# Nanobody mutants against anthranilate 1,2-dioxygenase

The target was anthranilate 1,2-dioxygenase from Pseudomonadota.

Target sequence: MISIENRNAVTDLLAAATLRLDEDELESWVECFEETAVYRILSRENVARGLPLPLFQCDNKNMLRDRVLSLRKANVTNPHRDCHVAGLPALEAEADGTISVTSSYALYQTDPDGVGRLFSVGRYRDRIRIAGSAAKFIERVVIVDMFSIPTMLSTPI

Starting nanobody, numbered sequentially like the target: EVQLVESGGGLVQPGGSLRLSCAASDYLSSFLATGWYRQAPGKGREFVAAIQLDGGTSYADSVKGRFTISRDNSKNTVYLQMNSLRAEDTAVYYCAAIRNTRGLKTYWGQGTQVTVSS

Computed backbone of the complex, before any changes:
Amino acid sequence: MISIENRNAVTDLLAAATLRLDEDELESWVECFEETAVYRILSRENVARGLPLPLFQCDNKNMLRDRVLSLRKANVTNPHRDCHVAGLPALEAEADGTISVTSSYALYQTDPDGVGRLFSVGRYRDRIRIAGSAAKFIERVVIVDMFSIPTMLSTPI
Amino acid sequence: EVQLVESGGGLVQPGGSLRLSCAASDYLSSFLATGWYRQAPGKGREFVAAIQLDGGTSYADSVKGRFTISRDNSKNTVYLQMNSLRAEDTAVYYCAAIRNTRGLKTYWGQGTQVTVSS
């Protein structure tokens, strides 16, 4: 049974994660994760095959910080503005007190000329821990559908 | 059609080093990720290391600190530097790459044998 308070904490975390990416607040987005959290991007087909080669992977929060720092230093050669649209999350309580969450997403990007396009669609598969009133990811797996991934996959989804 | 050709395998003593190479038949920039898997006798294939298009790397826990993945885009080649080799590293090592053409298709090499024994 997941309390209303815990559902709200999860929903607030999910909103913060996408809004921080959309607002180019990458450093704050990293703070959505616990220190040992894993973030990875996998293709749907490779997950089904049981041998996913990760398209993007960080094994802990320090690796996420390093990726954000590298992105800031590169003076992004493909500037864009992101807009995440996420579906309602499906929550399931786990025996260890954490919460598993599945949600759909669509990510749109616009270029500096104002031309917007669908960049990525897929699912988030999350594991979330709540401590007091704060929720954080202990794992976020982005499972991308196969039909549309740009050649430059540098910014988190 | 993409071909991946591994080389650099062989017999090495524990504590030794080897460098594996994976030559791709197309530009590395056409892949979202390239990496290495291995398969020990009687076991399933397991992830070893990957390098993504943006240069980010990831490693299996069992090889962190000992193995380094890298690439040379001018030679269309991905490398796996394996240091401090152990008997449990004995396996056939496979190169893999993901291309975003007709979905996220994974291509595999034929493998190169690495044997660590005294």
């Amino acid at each position: 049974m997941i309390s209303i308070e815990n559902r709200n904490a999860v929903t607030d975390l999910l909103a913060a994660a996408t809004l921080r990416l959309d607002e180019d607040e990458l450093e704050s987005w990293v703070e959505c994760f616990e220190e040992t959290a894993v973030y990875r991007i996998l293709s749907r087909e490779n997950v089904a095959r049981g041998l996913p080669l990760p398209l993007f992977q960080c094994d802990n929060k320090n690796m996420l910080r390093d990726r954000v720092l590298s992105l800031r230093k590169a003076n992004v050669t493909n500037p864009h503005r992101d807009c995440h649209v996420a579906g309602l999350p499906a929550l399931e309580a786990e025996a260890d007190g954490t919460i598993s969450v599945t949600s759909s997403y669509a990510l749109y990007q616009t270029d500096p000329d104002g031309v917007g396009r669908l960049f990525s669609v897929g699912r988030y598969r999350d594991r979330i821990r709540i401590a007091g009133s704060a929720a954080k990811f202990i794992e976020r797996v982005v499972i991308v559908d196969m039909f549309s991934i740009p050649t430059m996959l540098s910014t988190p989804i | 059609e993409v071909q991946l050709v591994e080389s650099g395998g062989g017999l090495v003593q524990p504590g030794g080093s080897l460098r594996l190479s994976c030559a791709a038949s197309d530009y590395l920039s056409s892949f979202l990720a390239t990496g290495w898997y291995r398969q020990a006798p009687g076991k399933g294939r397991e992830f070893v290391a990957a390098i993504q298009l943006d240069g980010g790397t990831s490693y299996a826990d069992s090889v962190k600190g000992r193995f380094t993945i890298s690439r040379d885009n001018s030679k269309n080649t991905v490398y796996l530097q394996m240091n401090s080799l152990r008997a449990e590293d004995t396996a056939v090592y496979y190169c893999a790459a993901i291309r975003n053409t007709r979905g996220l298709k994974t291509y595999w090499g034929q493998g190169t044998q690495v044997t660590v024994s005294s």

All structures and binding changes here were computed from predicted interfaces, not measured.

## 1. G35→R

Binder G35, in CDR1, barely reached target L53. The predicted consequence of G35→R for complex formation was a loss, and the starting design remained the running best. The mutant had no reliable pose, perhaps because a long, charged side chain fitted poorly beside leucine.

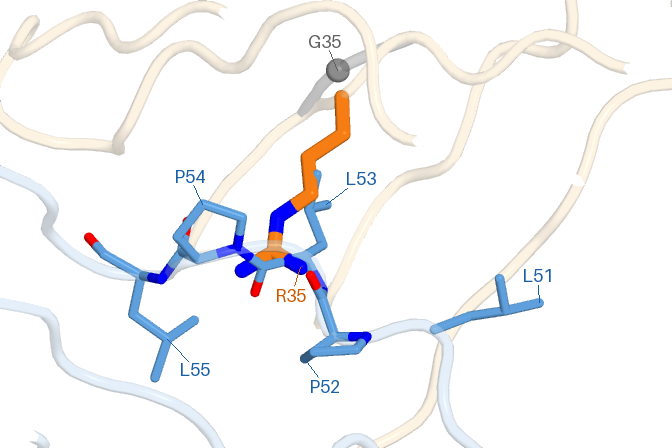
G35→R overlaid on the earlier pose near target L51–L55, with the old side chain gray, the new one orange and target residues blue. Only one of the repeated predictions is pictured each time, with dashes for its possible hydrogen bonds; the discussion ignores those that don't recur across predictions.

## 2. G56→D

Binder G56, in CDR2, grazed target R67. Computed against the running best, G56→D was negative for binding and was dropped. An acid might have paired with the arginine, but no dependable pose emerged. The loop may have needed glycine's backbone flexibility.

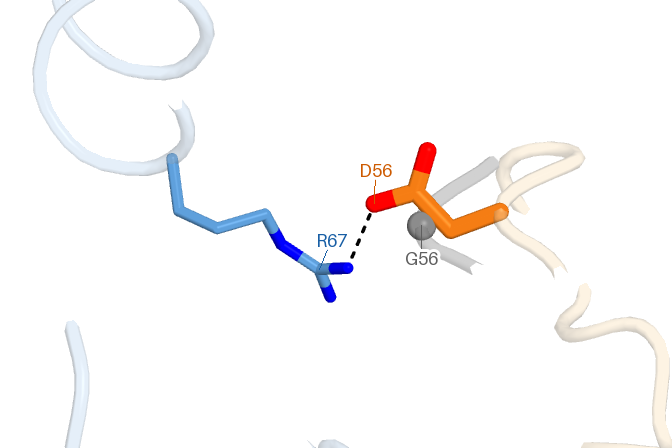
G56→D with target R67.

## 3. T101→D

Binder T101, in CDR3, had no steady target contact. In our computational screen, T101→D was predicted to strengthen binding and became the running best.

D101 only brushed target F147 and S148, but its neighbors engaged. Binder G103 gained a backbone-to-backbone hydrogen bond with target F147, while binder L104 gained a backbone hydrogen bond to target S43 and packed against target S148. Aspartate probably helped indirectly, by favoring a suitable loop shape.

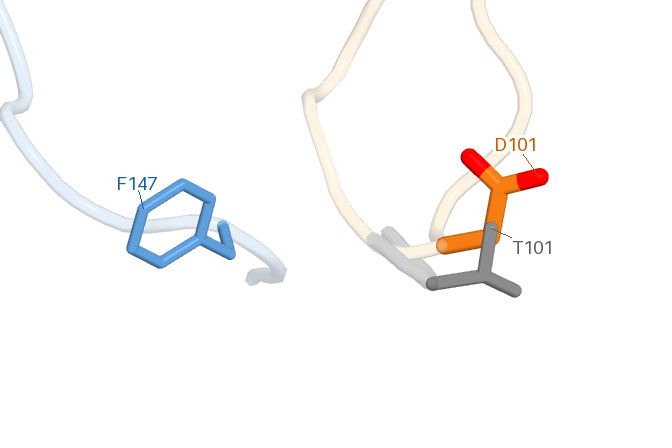
T101→D with target F147.

## 4. A33→L and I98→L

Binder A33 (CDR1) rested on target L53, and binder I98 (CDR3) on target L53 and L55. Together, A33→L and I98→L brought a large predicted loss and were discarded. No convincing pose remained. This hydrophobic patch seemed sensitive to side-chain shape, though neither mutation could be blamed individually.

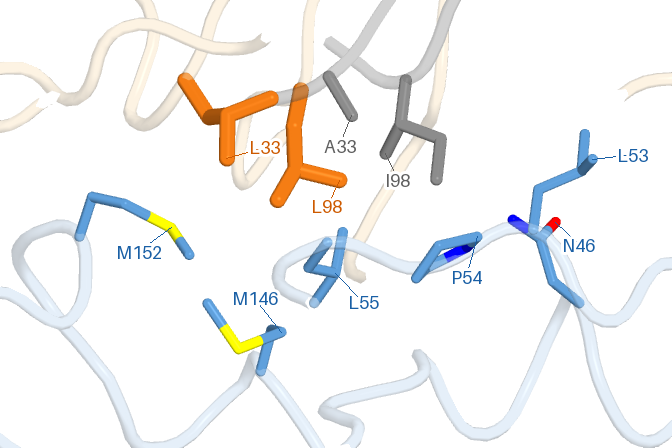
A33→L and I98→L with target residues including L53, P54 and L55.

## 5. Q52→L

Binder Q52, in CDR2, hydrogen-bonded to the backbone of target P54 and packed against target L55 and F56. Computed against the running best, Q52→L was strongly negative for binding and was dropped. The mutant could not be placed confidently. Leucine could offer packing but no side-chain hydrogen bond, suggesting that the amide mattered.

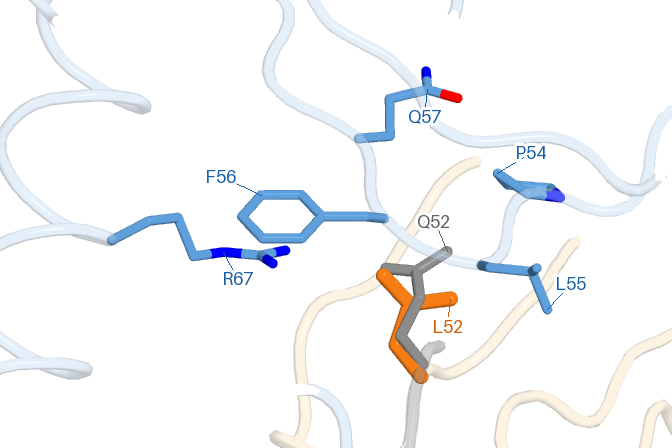
Q52→L with target P54–Q57 and R67.

## 6. G103→Y and T106→D

In CDR3, binder G103 shared a backbone hydrogen bond with target F147, and binder T106 hydrogen-bonded to target N46 through backbone and side chain. G103→Y with T106→D was predicted to weaken binding, leaving the running best unchanged.

Y103 packed on target M146 but lacked the backbone bond. D106 formed a salt bridge with target R49, yet sat near the like charge of target E45. Binder L104 also lost its contacts with target S43 and S148. Either loop distortion or repulsion could have outweighed the new contacts.

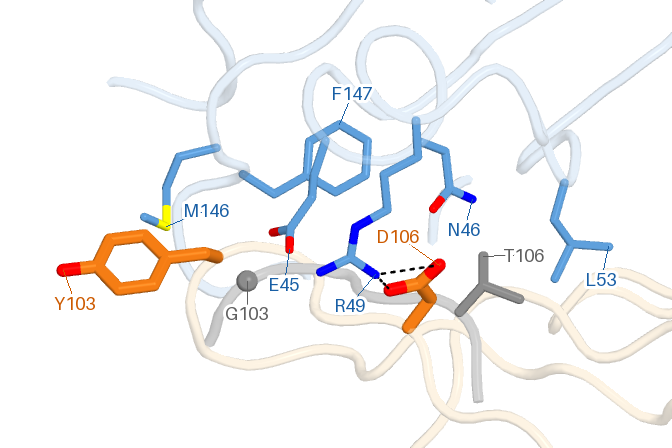
G103→Y and T106→D with target residues including E45, N46, R49, M146 and F147.

## 7. A50→L and A96→V

Binder A50 (CDR2) and A96 (CDR3) each lightly touched target L53. The predicted consequence of A50→L with A96→V was a large loss, and neither was kept. The model found no trustworthy pose. One or both larger side chains may have crowded the space occupied by the target's leucine.

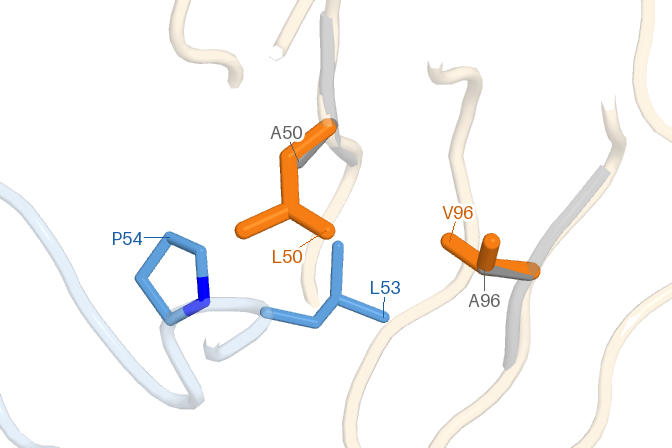
A50→L and A96→V overlaid on the earlier pose near target L53 and P54.

## 8. N100→L and R102→Y

In CDR3, binder N100 packed on target S148 and I149 and hydrogen-bonded to the I149 backbone. Binder R102 skimmed target F147. Computed against the running best, N100→L with R102→Y was negative for binding and was set aside.

L100 packed on target F147, while Y102 found no stable partner. The hydrogen bonds from binder positions 100, 103 and 104 to the target disappeared. New contacts elsewhere apparently did not compensate, although the two mutations were not separated.

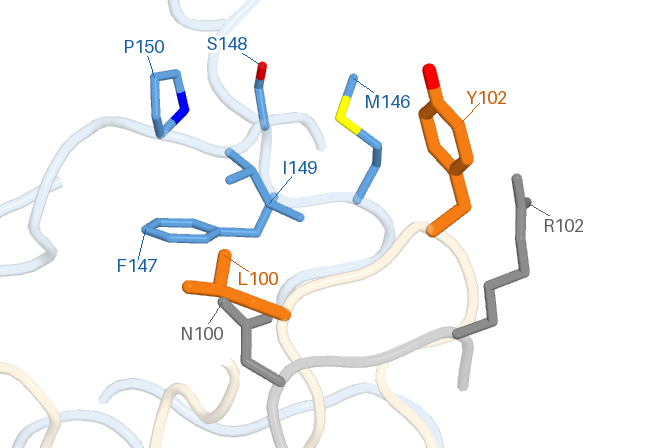
N100→L and R102→Y with target M146–P150.

## 9. G56→L and T106→W

Binder G56 lay just within reach of target R67, and binder T106 hydrogen-bonded to target N46. Our screen predicted that G56→L with T106→W would greatly weaken binding, so the running best stood. No reliable pose was obtained. Losing glycine's flexibility or exchanging a small hydroxyl for a bulky ring could each have been responsible.

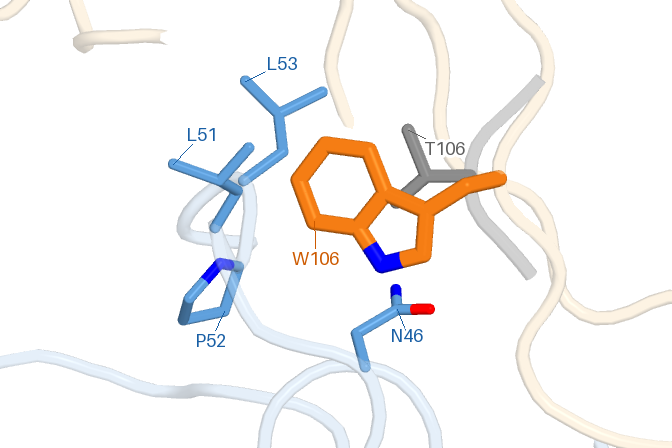
T106→W overlaid on the earlier pose near target N46 and L51–L53.

## 10. G35→T

Binder G35 made only marginal contact with target L53. For G35→T, the predicted consequence was a loss, and glycine was retained.

T35 packed on target L53, but binder A33 lost its own contact there, and binder N100 let go of target I149. Together with the arginine mutant, this suggested that a side chain here disturbed the surrounding fit.

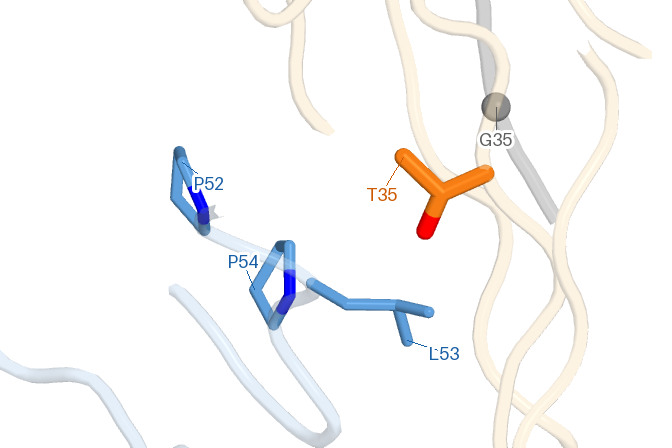
G35→T with target P52–P54.

## 11. D54→N

Binder D54, in CDR2, formed a salt bridge with target R67. Computed against the running best, D54→N was strongly negative for binding and was dropped. The pose became uncertain. Losing the charge pair with nothing to compensate may have contributed, though one substitution could not establish that an acid was required.

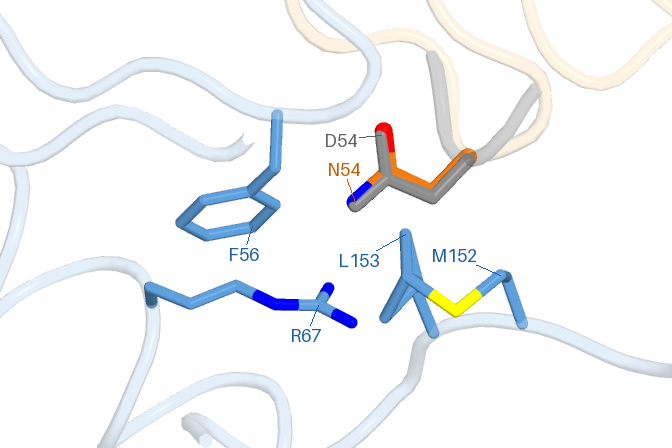
D54→N with target F56, R67, M152 and L153.

## 12. D101→I

Binder D101 touched target F147 and S148 only faintly. D101→I was predicted to weaken binding, so aspartate stayed.

I101 had no lasting contact, and the backbone hydrogen bonds from binder G103 to target F147 and binder L104 to target S43 vanished. Both had appeared with T101→D, supporting the inference that aspartate organized CDR3 better than β-branched threonine or isoleucine.

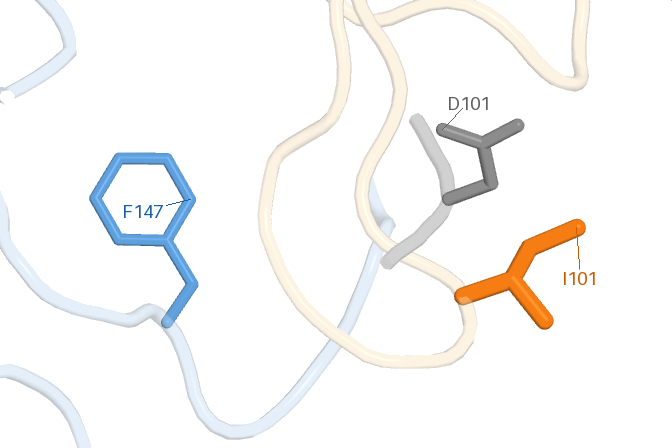
D101→I with target F147.

## 13. S58→R

Binder S58, in CDR2, packed against target Q57. The predicted consequence of S58→R was a gain, making it the running best.

R58 kept that contact, reached target M63 and formed a salt bridge with target D59. Binder Q52 shifted its hydrogen bond from the backbone of target P54 to that of Q57, and binder L53 paired backbones with target L55. Arginine's reach and complementary charge probably drove the improvement.

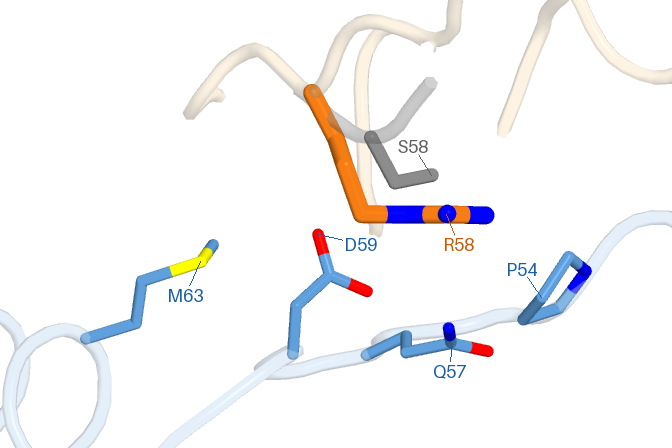
S58→R with target P54, Q57, D59 and M63.

## 14. A96→Y

Binder A96 sat at the edge of contact with target L53. Computed against the running best, A96→Y was strongly negative for binding and was discarded.

Y96 packed on target L53, but binder I98 lost its hold on that residue, and binder R58 left target M63. Despite new contacts with target F147, the ring seemed to have displaced better packing.

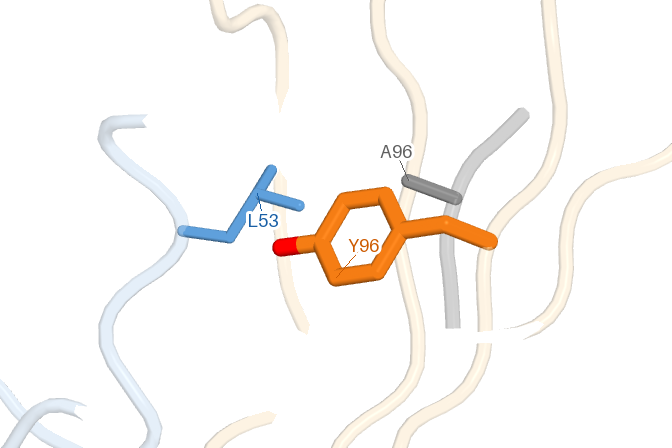
A96→Y with target L53.

## 15. A33→N and D54→V

Binder A33 now only grazed target L53, P54 and L55. Binder D54 packed on target F56 and R67, forming a salt bridge with the latter. A33→N with D54→V was predicted to strengthen binding, and both were carried forward.

N33 packed on target L53 and hydrogen-bonded to the target P54 backbone. V54 kept the packing on target F56 and R67 without the salt bridge, and binder L104 gained contact with target L55. The new hydrogen bond, or valine suiting the aromatic neighbor better than asparagine had, may have offset the lost charge pair. Neither mutation was tested alone.

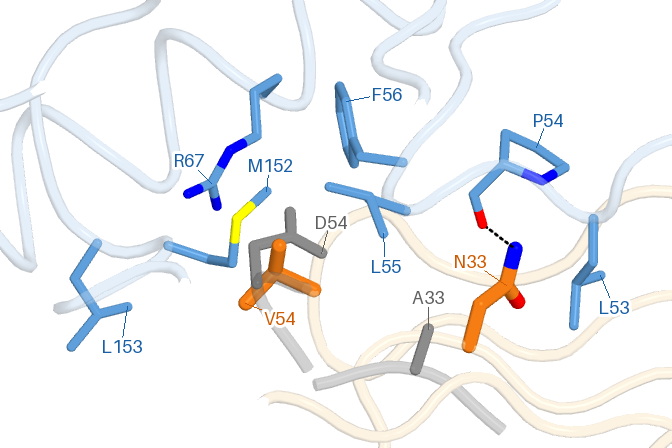
A33→N and D54→V with target residues including L53–F56 and R67.

## Final design and what the target favors

The best design combined A33→N, D54→V, S58→R and T101→D. It had a confidently modelled interface and was predicted to bind far better than the start.

Final sequence: EVQLVESGGGLVQPGGSLRLSCAASDYLSSFLNTGWYRQAPGKGREFVAAIQLVGGTRYADSVKGRFTISRDNSKNTVYLQMNSLRAEDTAVYYCAAIRNDRGLKTYWGQGTQVTVSS

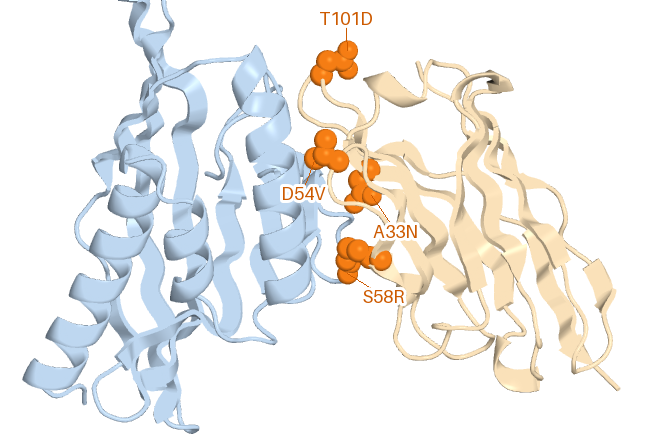
The final complex, with the target pale blue, the binder pale orange and side chains differing from the start as orange spheres.

The predictions favored close packing around target L51, L53 and L55, supplied by binder L32, N33, Y37 and I98, with hydrogen bonds from binder Y37, N33 and Q52 to the neighboring target backbone. They favored an amide at binder 52 and a long cation at binder 58 facing target D59. Against target F56 and R67, binder 54 could be aspartate or, alongside N33, valine.

At target F147–I149, the favored CDR3 had hydrogen-bonding N100, backbone pairing through G103 and L104, leucine packing at 104, and aspartate at 101, apparently for loop shape.

The predictions argued against replacing binder G35 or G56, enlarging A96, or using asparagine alone at 54. Paired mutants also cautioned against trading the polar contacts of binder N100 and T106 for hydrophobic bulk. Added packing was repeatedly unfavorable when established contacts were lost with it.